Biochemist: The target is a phage major tail protein of the TP901-1 family, from Negativicutes, possibly just one domain: MKMADKVRAKLAAVHTKLEGKYVLIYLNFGEGATETTPKWAMIGGQKSGDLDLSADSIDASDKTSGGWGEKYPGIKSSELSVEGNIVGGDEAYQALRDAFNAGEPVDICRYDSKNKTADRNWYSITELSDETPHDDIATFSLKLEGIGAPKYYEKLTSVDSVGTTAAASTTTTGTGK

The starting design is a 78-residue minibinder: SEEEEKEERIRRLRRNIKRLERMIEETIEDIEILREAIEEGGSDDEELQDDIDYLKVYKANYIRMLAAVKRQLKRAQQ

Predicted structure:
Amino acid sequence: MKMADKVRAKLAAVHTKLEGKYVLIYLNFGEGATETTPKWAMIGGQKSGDLDLSADSIDASDKTSGGWGEKYPGIKSSELSVEGNIVGGDEAYQALRDAFNAGEPVDICRYDSKNKTADRNWYSITELSDETPHDDIATFSLKLEGIGAPKYYEKLTSVDSVGTTAAASTTTTGTGK
Amino acid sequence: SEEEEKEERIRRLRRNIKRLERMIEETIEDIEILREAIEEGGSDDEELQDDIDYLKVYKANYIRMLAAVKRQLKRAQQ
């Protein structure tokens, strides 16, 4: 058994966990958080391998088959879905519940650690549910609809740079797509 | 009783702490696997580094969650 073969077998297992999972969803929430000095808190423990994030939530095959005139390739999509788990006292999740119950928008960024990019928008919370499984860590499901044009960021070194520096030099509308 | 409810909550919090510690440890192990693969060379080093960057974000989040559950446990033990 070669060491290289053993490493590559373990690597395949890691890659299976990570396929399509480089985008994480953050809420602007925390001590001292403002729109111009955001504090990005990850919403719950987003599950490795179970996270379904879509910047463009338009399903062209469904839209075409549904007869909605769809044809809008490249249209900006504002719908996000997040699934994950929560533990008691997750303050970011509690802030989401409070906003949902009050009908208030939330400031969300989607950080892509692979491409070093992010988009940021205000969102309305259209669905928020949780399910307490037998073993105490609850799962949650969240749907968000964007309120305006997203702001795009690139060449990020971390999510902490979103909205605080010259990294915000991307177009503020995102309509240039 | 209140004492039984308190003890059950403490057991649940300790279980969650162990679960989070395992998730952090597994993430560290995955990062080590990726670093080892980069050292052995290949055409996928950039992809492997992207995987490491993602896992570091994931690890940091679990560490924050672990700190929150530990605070809840400390409160529950009063």
């Amino acid at each position: 058994m070669k060491m290289a073969d053993k490493v590559r077998a373990k690597l395949a297992a890691v890659h299976t966990k990570l396929e399509g999972k480089y985008v994480l969803i953050y809420l602007n929430f925390g001590e001292g958080a403002t729109e111009t000095t955001p504090k990005w808190a990850m919403i719950g423990g987003q599950k490795s391998g179970d996270l379904d994030l879509s910047a463009d939530s338009i399903d062209a095959s469904d839209k075409t088959s549904g007869g909605w005139g769809e044809k809008y390739p490249g249209i900006k999509s504002s719908e996000l879905s997040v699934e994950g788990n929560i533990v008691g006292g997750d303050e970011a999740y509690q802030a989401l519940r409070d906003a949902f119950n009050a009908g208030e928008p939330v400031d969300i960024c989607r950080y892509d650690s692979k491409n070093k990019t992010a988009d940021r928008n205000w969102y309305s919370i259209t669905e928020l549910s949780d399910e307490t499984p037998h073993d105490d860590i609850a799962t949650f499901s969240l749907k968000l609809e964007g309120i305006g044009a997203p702001k795009y960021y690139e060449k990020l070194t971390s999510v902490d740079s979103v909205g605080t520096t010259a990294a915000a030099s991307t177009t503020t509308t995102g309509t240039g797509k | 009783s209140e004492e039984e409810e308190k003890e059950e909550r403490i057991r649940r919090l300790r279980r969650n702490i162990k679960r989070l510690e395992r998730m952090i440890e597994e993430t560290i192990e995955d990062i080590e696997i990726l670093r080892e693969a980069i050292e052995e060379g290949g055409s996928d080093d950039e992809e492997l580094q992207d995987d490491i960057d993602y896992l570091k974000v994931y690890k940091a989040n679990y560490i924050r969650m672990l700190a929150a559950v530990k605070r809840q446990l400390k409160r529950a033990q009063q």

How does it sit?

Structural biologist: Its two helices have no reliable placement on the target. Every structure here is predicted, and every effect comes from a computed rating of the interface, not a measurement.

Biochemist: What comes of the binder replacements D to S at position 30 and Y to N at position 58?

Structural biologist: The calculation disfavors them. Neither design docks convincingly, so contacts offer no explanation. The start remains the running best.

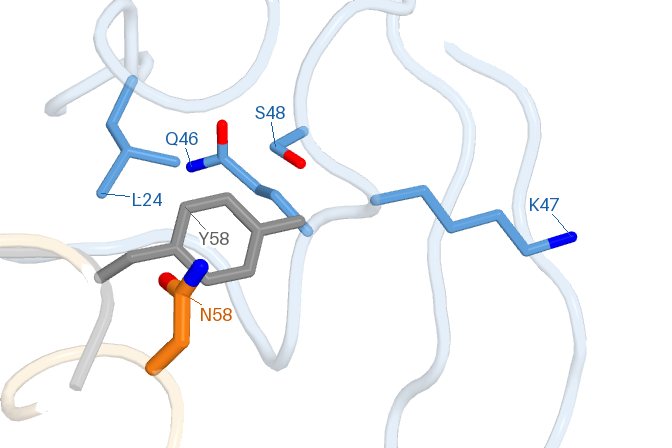
Y to N at position 58 near target L24 and Q46, with the old side chain gray, the new orange and target residues blue. Only one of the repeated predictions is pictured each time, with dashes for its possible hydrogen bonds; the text follows the consensus of the predictions, so the two can differ.

Biochemist: And E to N at position 36, in the first helix?

Structural biologist: The prediction is essentially unchanged. N36 finds no lasting partner, and we keep the start.

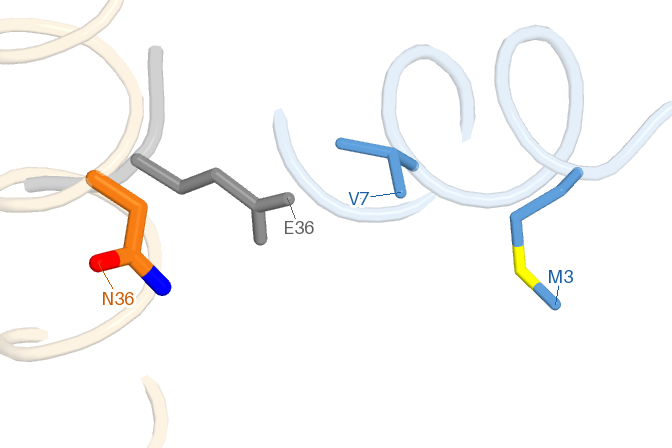
E to N at position 36, with target M3 and V7.

Biochemist: What about E to H at position 47 with L to W at position 48?

Structural biologist: The calculation has no real preference. Even with two new rings on the second helix, the placement stays uncertain, so the start stands.

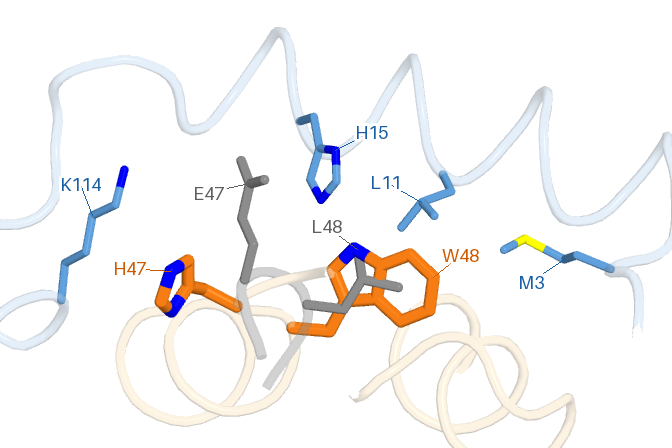
The replacements at positions 47 and 48, with target L11, H15 and K114.

Biochemist: Y to H at position 58?

Structural biologist: That is expected to be a stronger binder, and becomes the running best. A pose emerges, with H58 grazing target L24, M42 and Q46. The smaller ring may fit more easily, though such light contacts explain little.

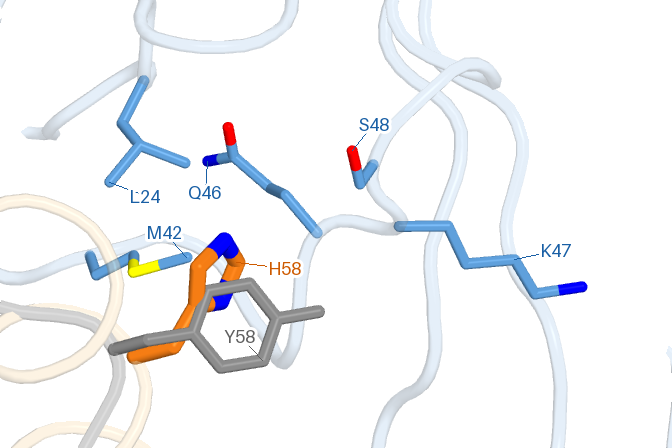
Y to H at position 58, with target L24, M42 and Q46.

Biochemist: Next come L to Q at position 20, E to T at position 40, D to F at position 53 and Y to W at position 62.

Structural biologist: The set is disfavored and dropped. The pose becomes unreliable. L20 had rested on target V87 and I137, which may suit polar glutamine poorly, but E40 had also touched target A4 and V7, and no single replacement can be blamed.

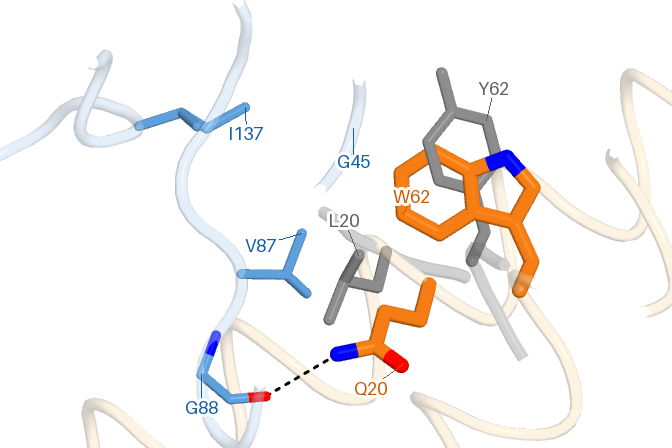
The replacements at positions 20 and 62, with target G45, V87 and I137.

Biochemist: How about R to Y at position 19, E to N at position 40, R to N at position 64 and A to S at position 68?

Structural biologist: We expect a weaker binder, so the running best stays. No dependable pose survives. R64 had hydrogen-bonded to the target's M42 backbone and paired with its D90. Short, neutral asparagine cannot form that salt bridge, which is one possible cause.

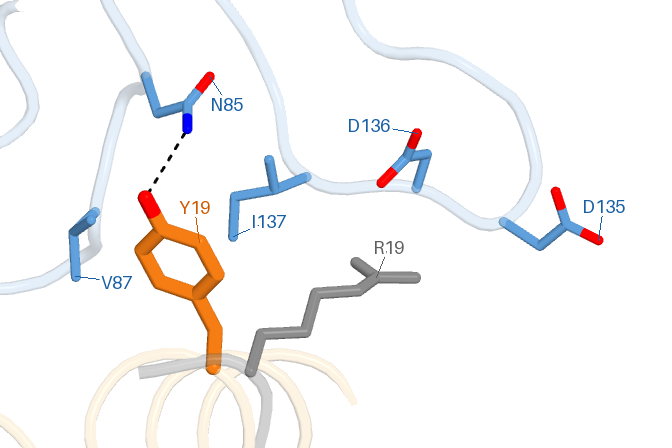
R to Y at position 19, with target V87, D135 and I137.

Biochemist: M to K at position 65, in the second helix?

Structural biologist: The calculation favors it greatly, making it the running best. Methionine lay against target G44, I86 and V87. Lysine instead packs against M42, hydrogen-bonds to its backbone and forms a salt bridge with D90, so its charged tip probably anchors the helix. The binder shifts: its N16, E47 and D50 meet target G88, K21 and Y22 respectively, while its D30 and I33 leave target K10, V14 and K17.

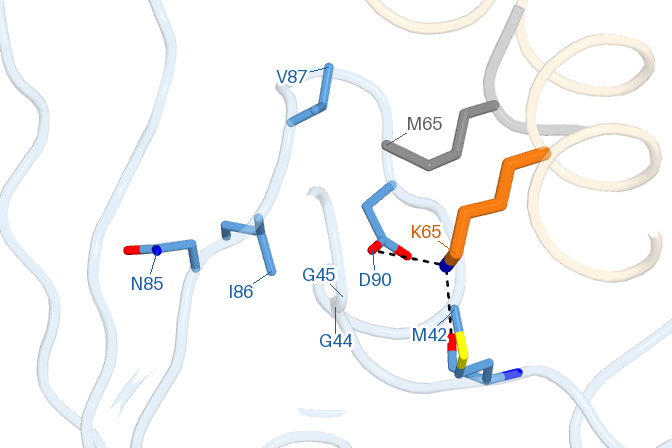
M to K at position 65, with target M42, G44 and D90.

Biochemist: And K to R at position 65?

Structural biologist: A much weaker binder is expected, and lysine stays. Arginine keeps the charge but leaves no trustworthy pose. Perhaps its broad, flat tip cannot fit between the target's M42 backbone and D90.

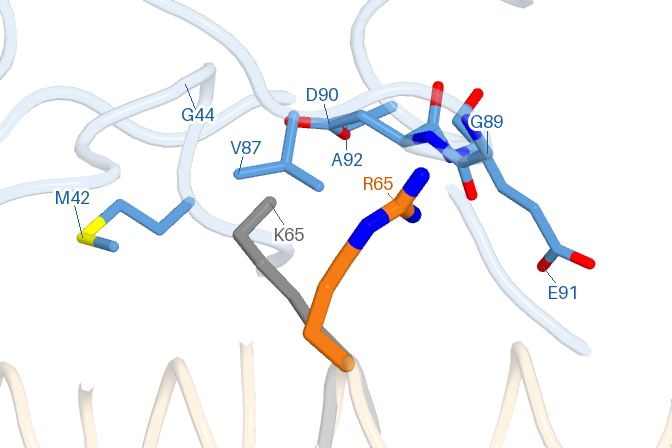
K to R at position 65, laid onto the earlier pose, with target M42 and D90.

Biochemist: What of R to L at position 12 with T to N at position 27?

Structural biologist: They are heavily disfavored, and we discard them. Neither position has a steady partner before or after, so local contacts don't explain it. The binder moves, bringing its D30 and I33 back to the target, and its E47 and D51 lose their salt bridges to target K21.

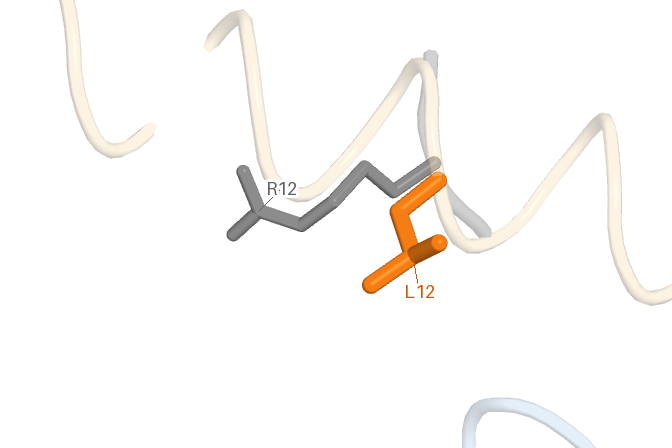
R to L at position 12, with the old binder laid onto the new pose and no target residue close enough to draw.

Biochemist: N to A at position 16 with A to S at position 68?

Structural biologist: This pair is favored and carries forward. A16 touches target G88 as asparagine did, while serine's hydroxyl adds a hydrogen bond to target E91. Binder R19 and Q72 gain packing on target V87 and E91 respectively, though binder Y62 loses two backbone hydrogen bonds. The serine bond plausibly helps, but this step cannot separate the replacements.

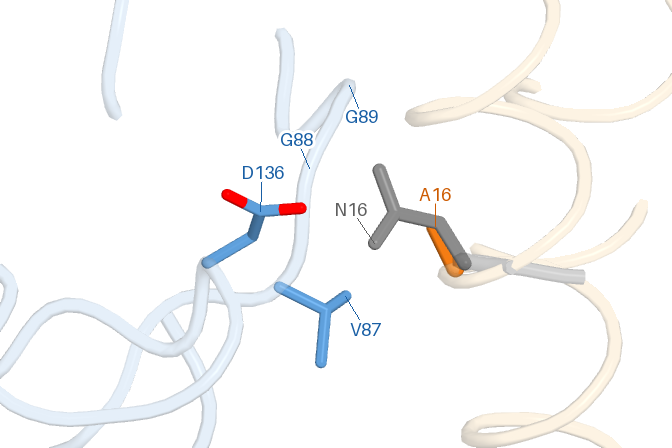
N to A at position 16, with target V87 and G88.

Biochemist: D to I at position 51 with V to S at position 69?

Structural biologist: That design is expected to be a far weaker binder, so it goes. Its placement is uncertain. D51 had a salt bridge to target K21 and a hydrogen bond to Y22, neither possible for isoleucine's side chain. V69 had packed against target G89, and either loss could matter.

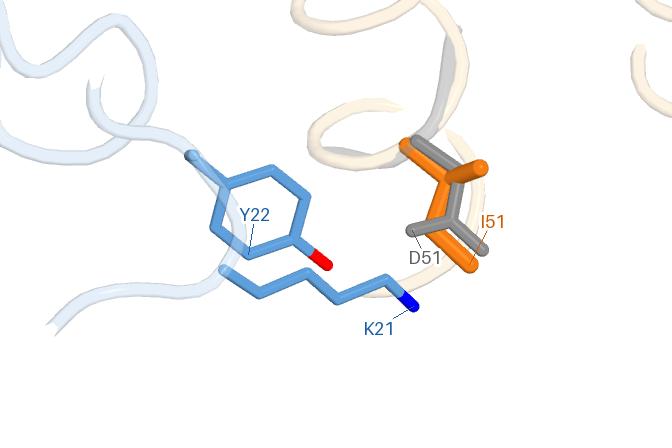
D to I at position 51, laid onto the earlier pose, with target K21 and Y22.

Biochemist: Now R to Y at position 19, L to Y at position 20, Y to V at position 54 and V to L at position 57.

Structural biologist: Together they are favored, giving a new running best. Y19 keeps arginine's packing on target V87 and I137 but loses its bond to the D135 backbone. Y20 still meets target V87, and V54 still meets Y22 and L24. The longer L57 reaches target Y111 as well as L24. Binder N61 trades target Y26 for the G44 backbone. Better hydrophobic fit is a reasonable inference for the group as a whole.

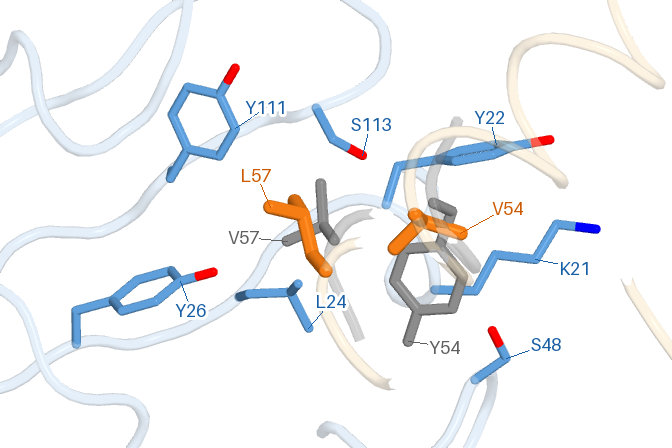
The replacements at positions 54 and 57, with target Y22, L24 and Y111.

Biochemist: L to K at position 57?

Structural biologist: The calculation disfavors lysine, so leucine remains. The side chain leaves target L24 and Y111 and only brushes T157 and S158 as the binder shifts. That hydrophobic patch probably resists burying a charge.

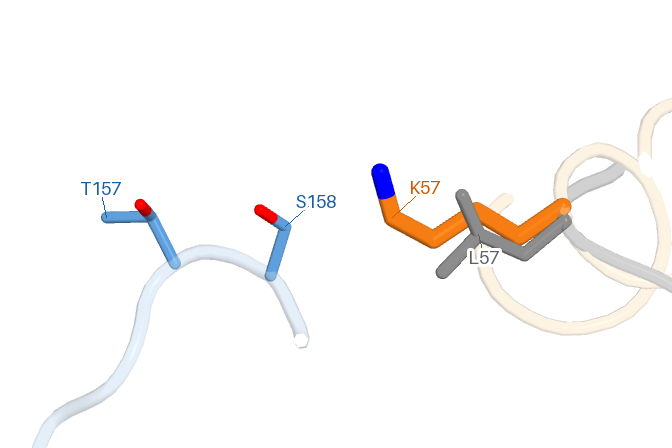
L to K at position 57, with the old binder laid onto the new pose, near target T157 and S158.

Biochemist: What about A to D at position 16, E to A at position 39, D to E at position 51 and K to M at position 65?

Structural biologist: Expect a much weaker binder; none is kept. D16 still touches target V87, and position 39 has no steady partner. E51 keeps the salt bridge to target K21 but loses the Y22 hydrogen bond. M65 lacks lysine's bonds to target M42 and D90, and binder S68, V69 and Q72 lose contacts too. Methionine is a likely contributor, given its earlier comparison with lysine.

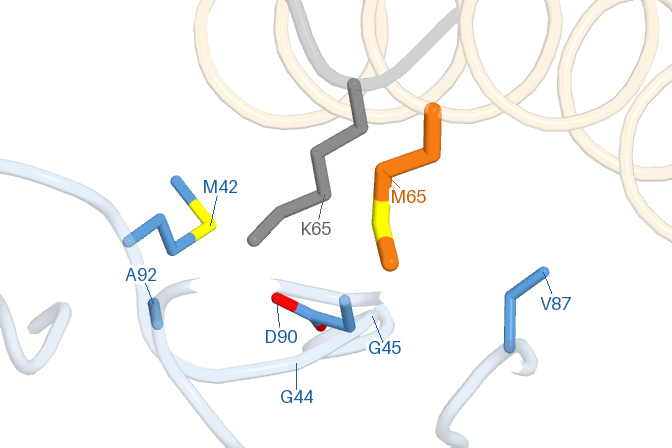
K to M at position 65, with target M42, G44 and D90.

Biochemist: R to E at position 22?

Structural biologist: It is neither favored nor disfavored, and the running best holds. Arginine only skimmed target I137 and glutamate makes no steady contact, which may be why reversing the charge matters little.

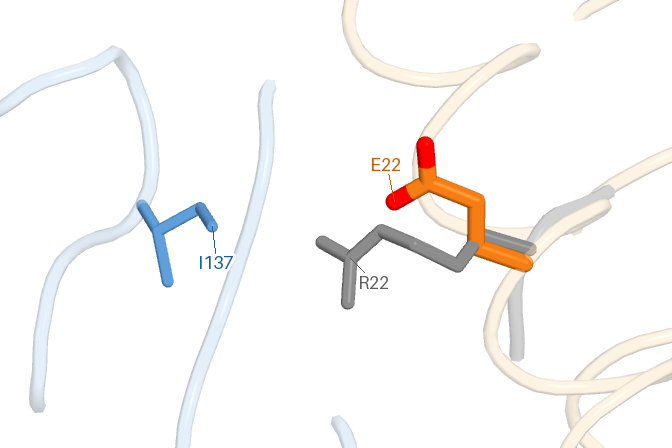
R to E at position 22, with target I137.

Biochemist: Y to N at position 20 with H to F at position 58?

Structural biologist: The pair is expected to be a weaker binder and is set aside. N20 hardly reaches target V87. F58 adds target M42 and S48 to histidine's L24 contact, yet the pose shifts and binder D51 loses its salt bridge to target K21. Either replacement could be responsible.

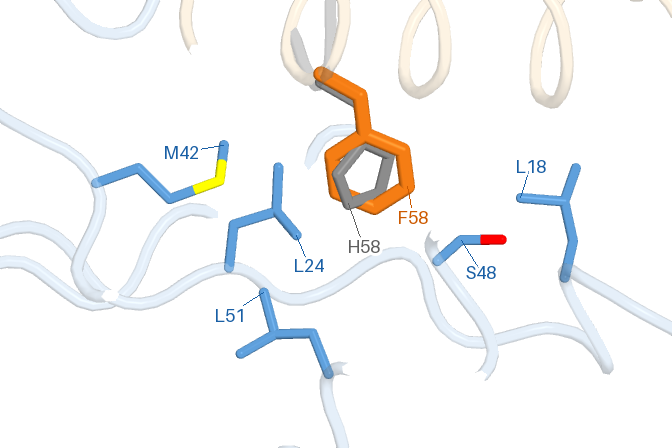
H to F at position 58, with the old binder laid onto the new pose, near target L24, M42 and S48.

Biochemist: Which design comes out best overall?

Structural biologist: The one carrying A16, Y19, Y20, V54, L57, H58, K65 and S68. It is expected to be a far stronger binder than the start, with a confidently predicted interface: SEEEEKEERIRRLRRAIKYYERMIEETIEDIEILREAIEEGGSDDEELQDDIDVLKLHKANYIRKLASVKRQLKRAQQ

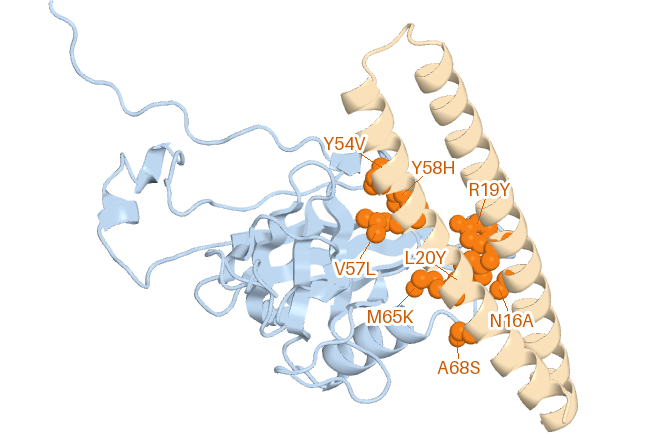
The final complex, target pale blue and binder pale orange, with side chains that differ from the start as orange spheres.

Biochemist: So what does this target want?

Structural biologist: The predictions favor a second helix with a hydrophobic middle and polar anchors on either side. Binder V54, L57 and H58 cover target L24, with Y22 and Y111 alongside. On one side, binder D51 engages target K21 and Y22, and D53 pairs with target K116. On the other, lysine at position 65 bonds to the target's M42 backbone and D90, while binder N61, S68 and Q72 hydrogen-bond to target G44, E91 and G89. The first helix lays A16, Y19 and Y20 over target V87, with Y19 also reaching I137.

The predictions argue against arginine or methionine at position 65 and lysine at position 57. Less certainly, since these came in groups, they disfavor giving up aspartate at position 51 or putting a polar amide at position 20.